Antibody substitutions against an ACT domain-containing protein

The target is an ACT domain-containing protein, and the sequence used here may represent just one domain of it. The site is made largely of loops, with neighbouring strands and a short stretch of helix, and the binder is an antibody Fv with heavy and light variable domains.

Target sequence: MPGIKNLTRLLKEMNPIVAKEEYVFCTLAENEIDWLKLKPLMIFKEKEGLTLILEKKVAEANSLAYSGVWSWITLAVHSDLEAVGFLAKITNQLAAAGISVNVVSAYYHDHLFVPAHLITKAKQILEELSKS

Starting antibody: VH: QVQLVQSGAEVKKPGASVKVSCKASGYTFLDFFIHWVRQAPGQGLEWMGYIYPANSSTKYNEKFKGKATMTSDTSASTAYMELSSLRSDDTAVYYCARPLGLRSPTLAYWGQGTTVTVSS VL: DIVMTQSPSTLSASVGDRVTITCKASQSVIRALAWYQQKPGKAPKLLISDADKLQSGVPSRFSGSGSGTEFTLTISSLQPDDFATYFCQQGRLIPFTFGQGTKLEIK

Backbone model:
Amino acid sequence: MPGIKNLTRLLKEMNPIVAKEEYVFCTLAENEIDWLKLKPLMIFKEKEGLTLILEKKVAEANSLAYSGVWSWITLAVHSDLEAVGFLAKITNQLAAAGISVNVVSAYYHDHLFVPAHLITKAKQILEELSKS
Amino acid sequence: QVQLVQSGAEVKKPGASVKVSCKASGYTFLDFFIHWVRQAPGQGLEWMGYIYPANSSTKYNEKFKGKATMTSDTSASTAYMELSSLRSDDTAVYYCARPLGLRSPTLAYWGQGTTVTVSS
Amino acid sequence: DIVMTQSPSTLSASVGDRVTITCKASQSVIRALAWYQQKPGKAPKLLISDADKLQSGVPSRFSGSGSGTEFTLTISSLQPDDFATYFCQQGRLIPFTFGQGTKLEIK
């Protein structure tokens, strides 16, 4: 199905879903075959190495170092990758509330990662945006 | 400015305990882990563990399990490390440290250190 | 645990010299390697993160290089303020581990 491009409709229908697990960012070398066994939620290739988003439990089981703990929010609405302003509006509102956010704009959905201790506040802000 | 200010030097007898404080300022205390690192006289640095103030979870280097207990008081923006059953080889400078950022665990901001001396 | 081995343990040098300190890891730490400077009675000061990323306020005469298991810290023209002990630290796996230190002394 084609994604939704209208900003007002996207905000109203965004339907944020919070995963139960906690996530962390780790780095690994691209040529390490072990990273496939970690079943990463996300892989991004940087010049310095691979960035992985892993369940916190997986990182701990493998003694991987990480700094912050994140909650994963899926915006269940099917957004068009060319949609103007959707993520910008969301990230601006979260930033105004002092909430750091990492965004993954995936094929089917946009995804947010916010500090785990701020998840309740972040979800409240997203719900308020949906009601406007 | 990120600052970590530690409690003052302590002199203790073997068998006692000591609680070192690390007061944080200049950033959102709940966002970042507080790590503890020790340095015995004339020696290198040893990572002891961390506490995550947001939920009080801890991770200890196996060497210090049972010796160190890490806690925090979020209302005071302060982390604590208690050392129990002190022995002379616990004599060291103890540092608290904060990671560089929310993704990078590199220890960038350090307290001034707290000297704990254990003598009979 | 990943063992970090520095060489040399002590280095005597004169102002203006180019000095190199090396750090070897017992297994790959990728680029998760930091360098610290420590002066007597002071906390360690982060100089370089992620093998080669110079920290704000650190003079450009300091540089880092390497990846995997071998890393170097270079001071291109030694200044009086640079006489200190230097530590490398791996940040890939917990427990974090440090090299034993390199004491840089005035000749």
């Amino acid at each position: 199905m084609p994604g939704i491009k209208n900003l007002t409709r996207l905000l109203k229908e965004m339907n944020p879903i919070v995963a139960k697990e906690e996530y962390v960012f780790c780095t690994l070398a691209e040529n390490e075959i072990d990273w496939l066994k970690l079943k990463p939620l996300m892989i991004f290739k940087e010049k310095e190495g691979l960035t992985l988003i892993l369940e916190k439990k997986v990182a701990e089981a493998n003694s991987l170092a990480y700094s912050g703990v994140w909650s994963w929010i899926t915006l269940a609405v099917h957004s068009d990758l060319e949609a103007v302003g959707f993520l910008a509006k969301i990230t601006n509102q979260l930033a105004a509330a002092g909430i750091s956010v990492n965004v993954v704009s995936a094929y089917y959905h946009d995804h947010l990662f916010v500090p785990a201790h701020l998840i309740t506040k972040a979800k409240q802000i997203l719900e308020e945006l949906s009601k406007s | 400015q990120v600052q970590l200010v530690q409690s003052g030097a302590e002199v203790k007898k073997p068998g006692a305990s000591v609680k070192v404080s690390c007061k944080a300022s200049g950033y959102t205390f709940l966002d970042f882990f507080i790590h503890w690192v020790r340095q015995a006289p004339g020696q290198g640095l040893e990572w002891m563990g961390y506490i995550y103030p947001a939920n009080s979870s801890t991770k200890y280097n196996e060497k210090f399990k049972g010796k160190a207990t890490m806690t925090s008081d979020t209302s005071a923006s302060t982390a604590y490390m208690e050392l129990s059953s002190l022995r002379s080889d616990d004599t060291a400078v103890y540092y608290c440290a904060r990671p560089l950022g929310l993704r990078s665990p590199t220890l960038a901001y350090w307290g001034q250190g707290t000297t704990v001396t254990v003598s009979s | 645990d990943i063992v970090m081995t520095q060489s040399p343990s002590t280095l005597s040098a004169s102002v203006g010299d180019r000095v190199t300190i090396t750090c070897k890891a017992s297994q790959s730490v990728i680029r998760a390697l930091a360098w610290y400077q420590q002066k007597p009675g002071k906390a360690p000061k982060l100089l370089i993160s992620d093998a080669d990323k110079l920290q704000s306020g650190v003079p450009s005469r300091f540089s880092g290089s390497g990846s995997g298991t071998e890393f170097t810290l270079t001071i291109s023209s030694l200044q009086p303020d640079d006489f200190a002990t230097y530590f490398c630290q791996q940040g890939r796996l917990i427990p974090f581990t440090f090299g034993q230190g390199t004491k840089l002394e005035i000749k």

Every structure and binding outcome here comes from computation, not experiment. Residues are numbered sequentially along each chain, without an antibody numbering scheme.

In the starting model, both chains meet the target loop running from S63 to V69. Around it, the heavy chain reaches target F25, W70, N102 and H117, while the light chain reaches target L28, A29, E32 and E48. Each candidate is compared with the parent sequence, meaning the best design up to that point.

1. Heavy L30Y with heavy Y50L is predicted to impair binding severely. Tyrosine at heavy 30, in CDR-H1, rests against target H117 as leucine does. In CDR-H2, however, leucine cannot replace the hydrogen bond from heavy Y50 to target Y66 and finds no lasting contact. Heavy P105 also loses its packing against target A65 and Y66. The damage seems to centre on that loop, though the two substitutions are not tested apart. Neither is kept.

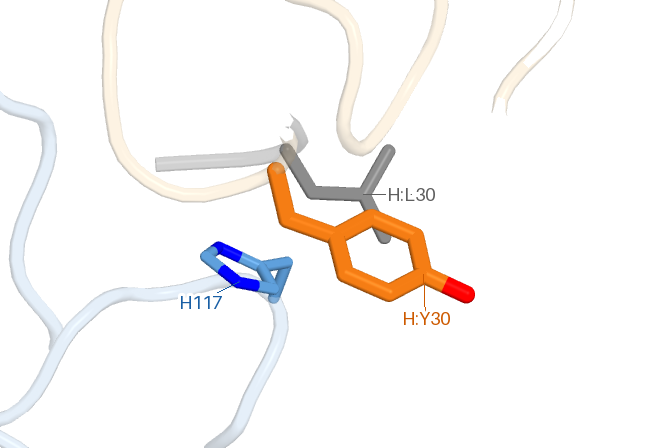
Heavy L30Y beside target H117, with the old side chain gray, the new one orange and the target's residues blue. Throughout, dashed lines are the polar contacts of just the one model drawn; the text counts only contacts that most of the models share.

2. Two CDR-H2 substitutions, heavy Y52D and S57E, are predicted to boost binding. Serine at heavy 57 only grazes target K56, whereas the longer, negatively charged glutamate forms a salt bridge with it, despite the like charge of target E60 nearby. Aspartate at heavy 52 gives up most of tyrosine's contact with target V69, and heavy F33 gains packing against target G68. The salt bridge is a plausible source of the gain, and the pair enters the parent sequence.

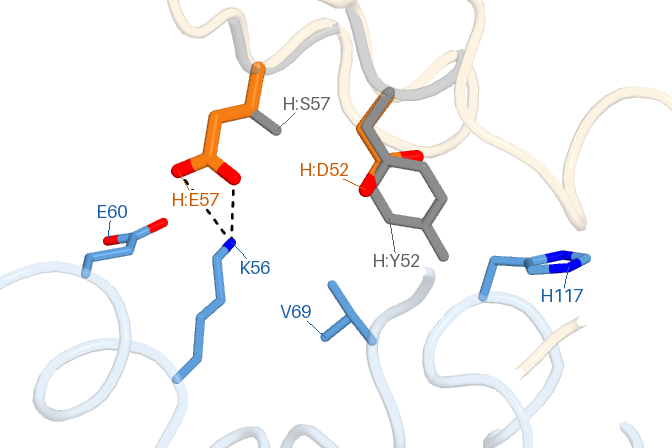
Heavy S57E and Y52D with target K56, E60, V69 and H117.

3. Combining heavy A54Y, G101L and R103Q is predicted to diminish binding sharply. In the parent sequence, heavy A54 sits against target H117. In CDR-H3, the backbone of heavy G101 hydrogen-bonds to target S67, while heavy R103 lies against target F25 and bonds to target N102. The candidate has no reliable modelled pose, so its contacts are unknown. Enlarging two small residues may crowd the interface, and glutamine lacks arginine's reach. The parent sequence stands.

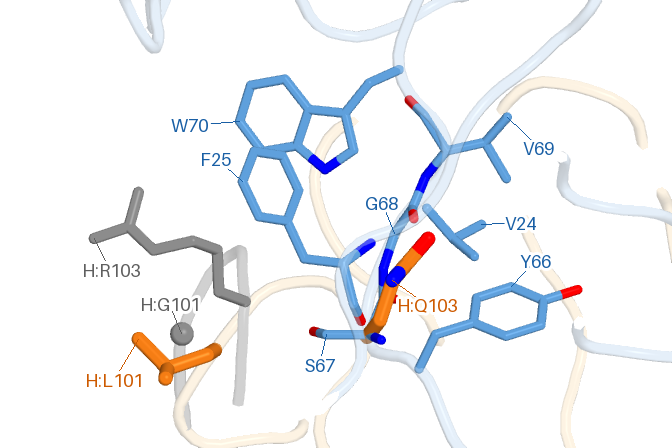
Heavy R103Q and G101L laid onto the parent's pose, near target F25, S67 and W70.

4. Heavy Y50I and L102T together are predicted to impair binding greatly. By now heavy Y50 only brushes target Y66, while heavy L102 packs against target W70. Threonine is shorter and more polar than leucine, so it may cover that aromatic ring poorly. This remains an inference, because the candidate cannot be placed on the target with confidence. Both substitutions are dropped.

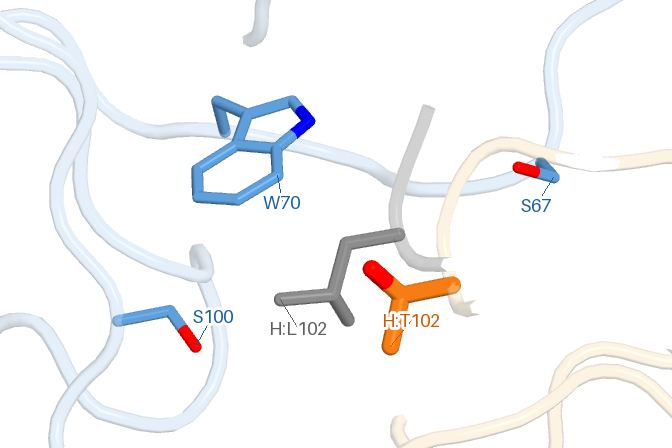
Heavy L102T with target S67, W70 and S100.

5. The candidate carrying heavy E57D, heavy L102E and light R31M is predicted to diminish binding by a wide margin. The original residues supply, respectively, the salt bridge to target K56, packing against target W70 and packing against target E48. No trustworthy pose emerges for their replacements. Putting a charge beside tryptophan, shortening the acid that reaches lysine and removing a positive charge near glutamate could each be costly. None is carried forward.

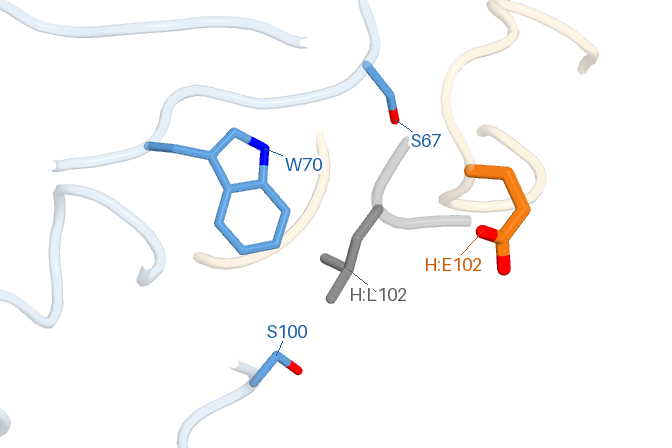
Heavy L102E laid onto the parent's pose, with target S67, W70 and S100.

6. Heavy P99A in CDR-H3, paired with light G91N in CDR-L3, is predicted to improve binding. Before and after, heavy 99 hardly meets target S67, and light 91 hardly meets target A65. Heavy P105 even loses its packing against target S67, so the contacts do not explain the gain. Both substitutions join the parent sequence.

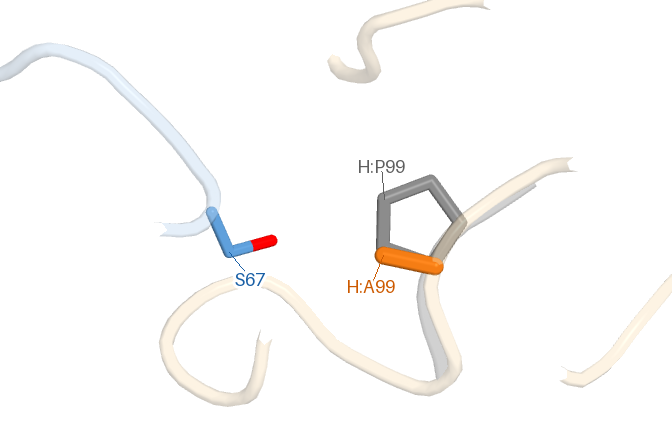
Heavy P99A beside target S67.

7. Together, heavy D52N, heavy S104N and light A32P are predicted to boost binding. Proline at light 32, in CDR-L1, packs against target T27, where alanine has no stable contact. Heavy 52 stays marginal to target V69, and heavy 104 loses its backbone hydrogen bond to target S67. Elsewhere, heavy L102 gains a backbone-to-backbone bond with target G68 and heavy P105 returns to target S67, while packing is lost between heavy F33 and target G68 and between light I94 and target S63. The proline contact and a better-seated CDR-H3 may outweigh these losses. All three substitutions are kept.

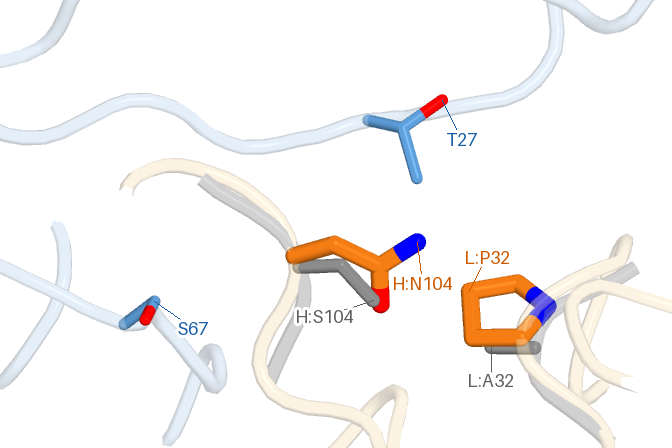
Heavy S104N and light A32P with target T27 and S67.

8. With heavy F33H and A99P, predicted binding is about unchanged. Phenylalanine at heavy 33 lies across target Y66, S67 and V69, whereas the smaller, more polar histidine retains only Y66. Restoring proline at heavy 99 leaves its faint contact with target S67 as it is. A ring against target Y66 may be sufficient here, but the candidate does not replace the parent sequence.

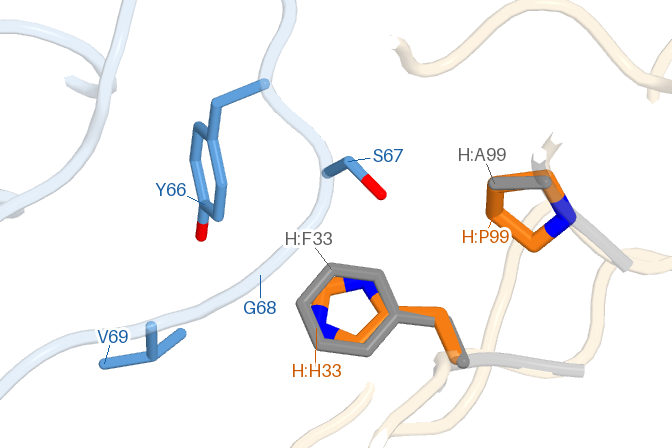
Heavy F33H and A99P with target Y66, S67, G68 and V69.

9. Introducing heavy R103D and N104D is predicted to impair binding heavily. Aspartate at heavy 103 loses arginine's packing against target F25 and N102, along with the hydrogen bond to the latter, and merely skims target S67. Heavy 104 remains peripheral. Light K53 also loses its salt bridge and packing with target E48. A short acid probably cannot span the distance arginine covers, and adjacent negative charges may unsettle CDR-H3. The pair is discarded.

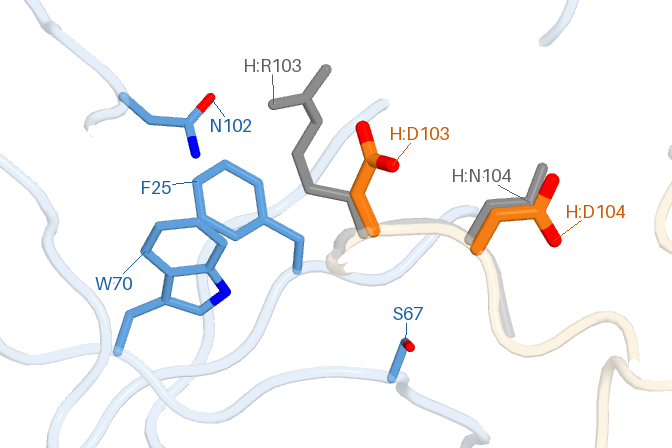
Heavy R103D and N104D with target F25, S67, W70 and N102.

10. Heavy D31N plus heavy N104L is predicted to diminish binding. Locally, little looks amiss: asparagine at heavy 31 keeps the hydrogen bond to target H117 and adds packing, and heavy L104 bonds to target S67 through its backbone. However, heavy P105 slips off target Y66, and light K53 stops packing against target E48. These indirect losses, or the removal of a negative charge near histidine, may account for the result. The parent sequence is retained.

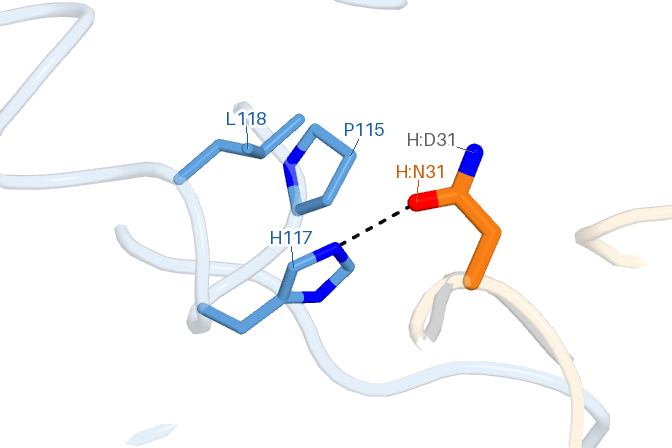
Heavy D31N with target P115, H117 and L118.

11. The pairing of heavy G101K and light R31Y is predicted to impair binding. Lysine preserves the backbone hydrogen bond to target S67, and tyrosine leans on target E48 as arginine does. Heavy L102 gains a backbone bond to target S67, while light K53 loses its packing against target E48. Less positive charge around that glutamate is one possible cause, and added bulk at heavy 101 is another. Neither substitution is adopted.

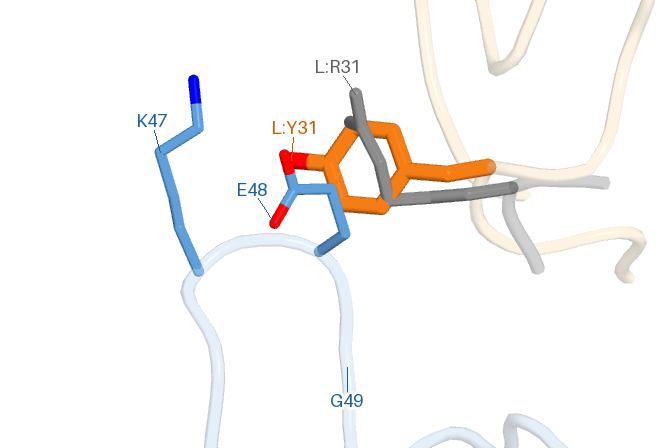
Light R31Y with target K47, E48 and G49.

12. Heavy G101P, heavy R103Q and light F96Y are jointly predicted to diminish binding. Proline, which restricts the backbone and has no amide hydrogen, loses the bond to target S67. Glutamine packs against target F25 and W70 but no longer bonds to target N102, while tyrosine at light 96 keeps the contact with target A65. Heavy L102 loses both its bond to target G68 and its packing against W70, and heavy F33 shifts from target S67 to G68. The pattern suggests a displaced CDR-H3, and the candidate is set aside.

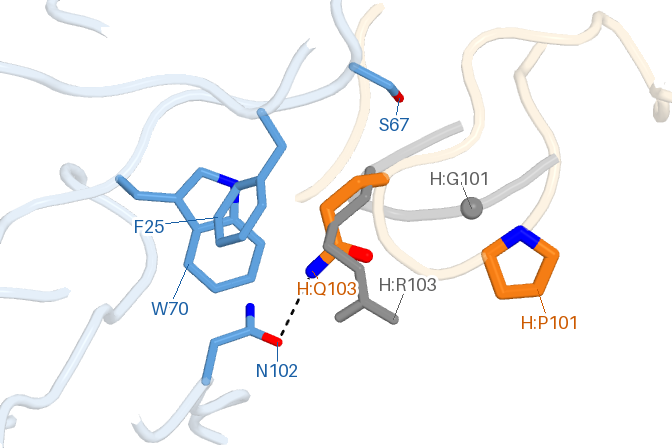
Heavy R103Q and G101P with target F25, S67, W70 and N102.

13. Heavy N52D, heavy G101S and light N91G are predicted to leave binding much the same. Serine maintains the backbone bond to target S67, suggesting that a small side chain fits at heavy 101. Heavy 52 and light 91 still only graze target V69 and A65, respectively. Heavy L30 loses a backbone hydrogen bond to target H117 without an evident net cost. The parent sequence stays.

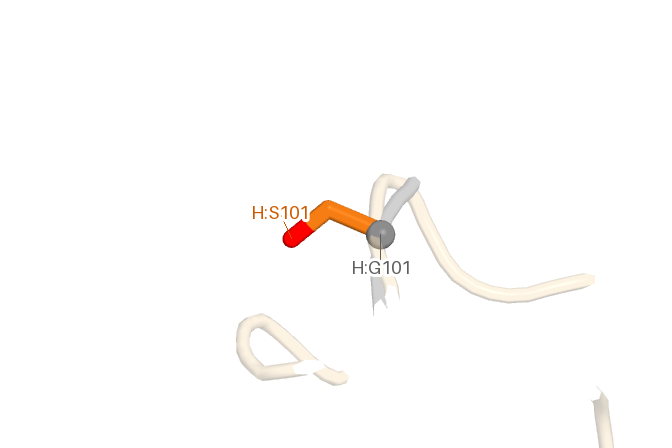
Heavy G101S, with no target residue close enough to be drawn.

14. Heavy G101S alongside light I94L makes essentially no difference to predicted binding. Serine again holds the backbone bond to target S67. Leucine, like isoleucine, pairs its backbone with that of target S63 and packs against target A65, as might be expected of a similarly sized hydrophobic residue. Neither substitution is carried forward.

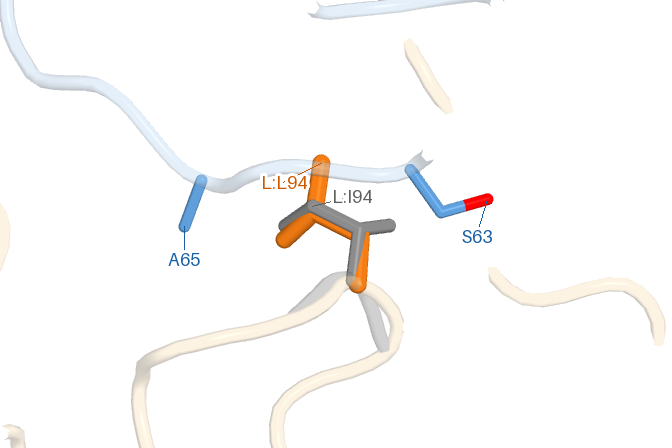
Light I94L with target S63 and A65.

The best design overall is candidate 7: VH: QVQLVQSGAEVKKPGASVKVSCKASGYTFLDFFIHWVRQAPGQGLEWMGYINPANSETKYNEKFKGKATMTSDTSASTAYMELSSLRSDDTAVYYCARALGLRNPTLAYWGQGTTVTVSS VL: DIVMTQSPSTLSASVGDRVTITCKASQSVIRPLAWYQQKPGKAPKLLISDADKLQSGVPSRFSGSGSGTEFTLTISSLQPDDFATYFCQQNRLIPFTFGQGTKLEIK

Relative to the start, it carries heavy Y52N, S57E, P99A and S104N, plus light A32P and G91N. Together these are predicted to improve binding greatly, and the interface is modelled with confidence.

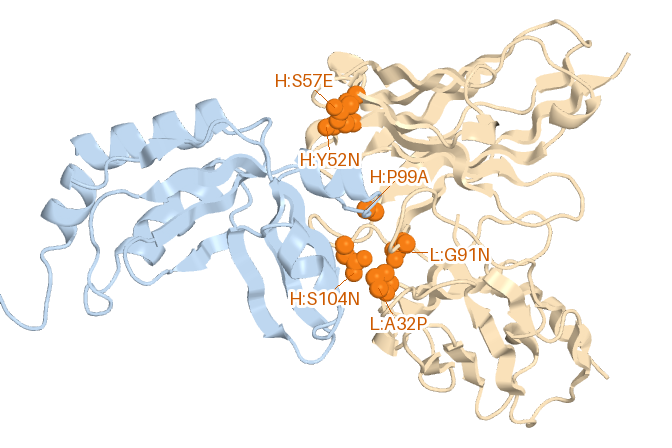
The whole final complex, with the target pale blue, the antibody pale orange and the side chains that differ from the start as orange spheres.

The predictions favor a binder that holds the target's S63 to V69 loop through backbone hydrogen bonds, from light I94 to target S63, light R92 to target A65, heavy G101 to target S67 and heavy L102 to target G68. Heavy F33 and P105 and light L93 and F96 add nonpolar packing around them. In CDR-H3, the preferred pattern is glycine or serine at heavy 101, a hydrophobic leucine at heavy 102 against target W70, and a long arginine at heavy 103 reaching target F25 and N102.

At the edges, the models favor complementary charges, with heavy E57 facing target K56 and light R31 and K53 around target E48. Light I30 and P32 cover target T27 to A29, and heavy L30, D31 and A54 surround target H117. Heavy 52 and 99 and light 91 appear more forgiving, and light 94 accepts either isoleucine or leucine.

Because the substitutions come in groups, these preferences are inferences. With that limit, the predictions argue against bulky residues or proline at heavy 101, polar or acidic residues at heavy 102, shorter replacements for heavy R103, and aliphatic replacements for heavy Y50.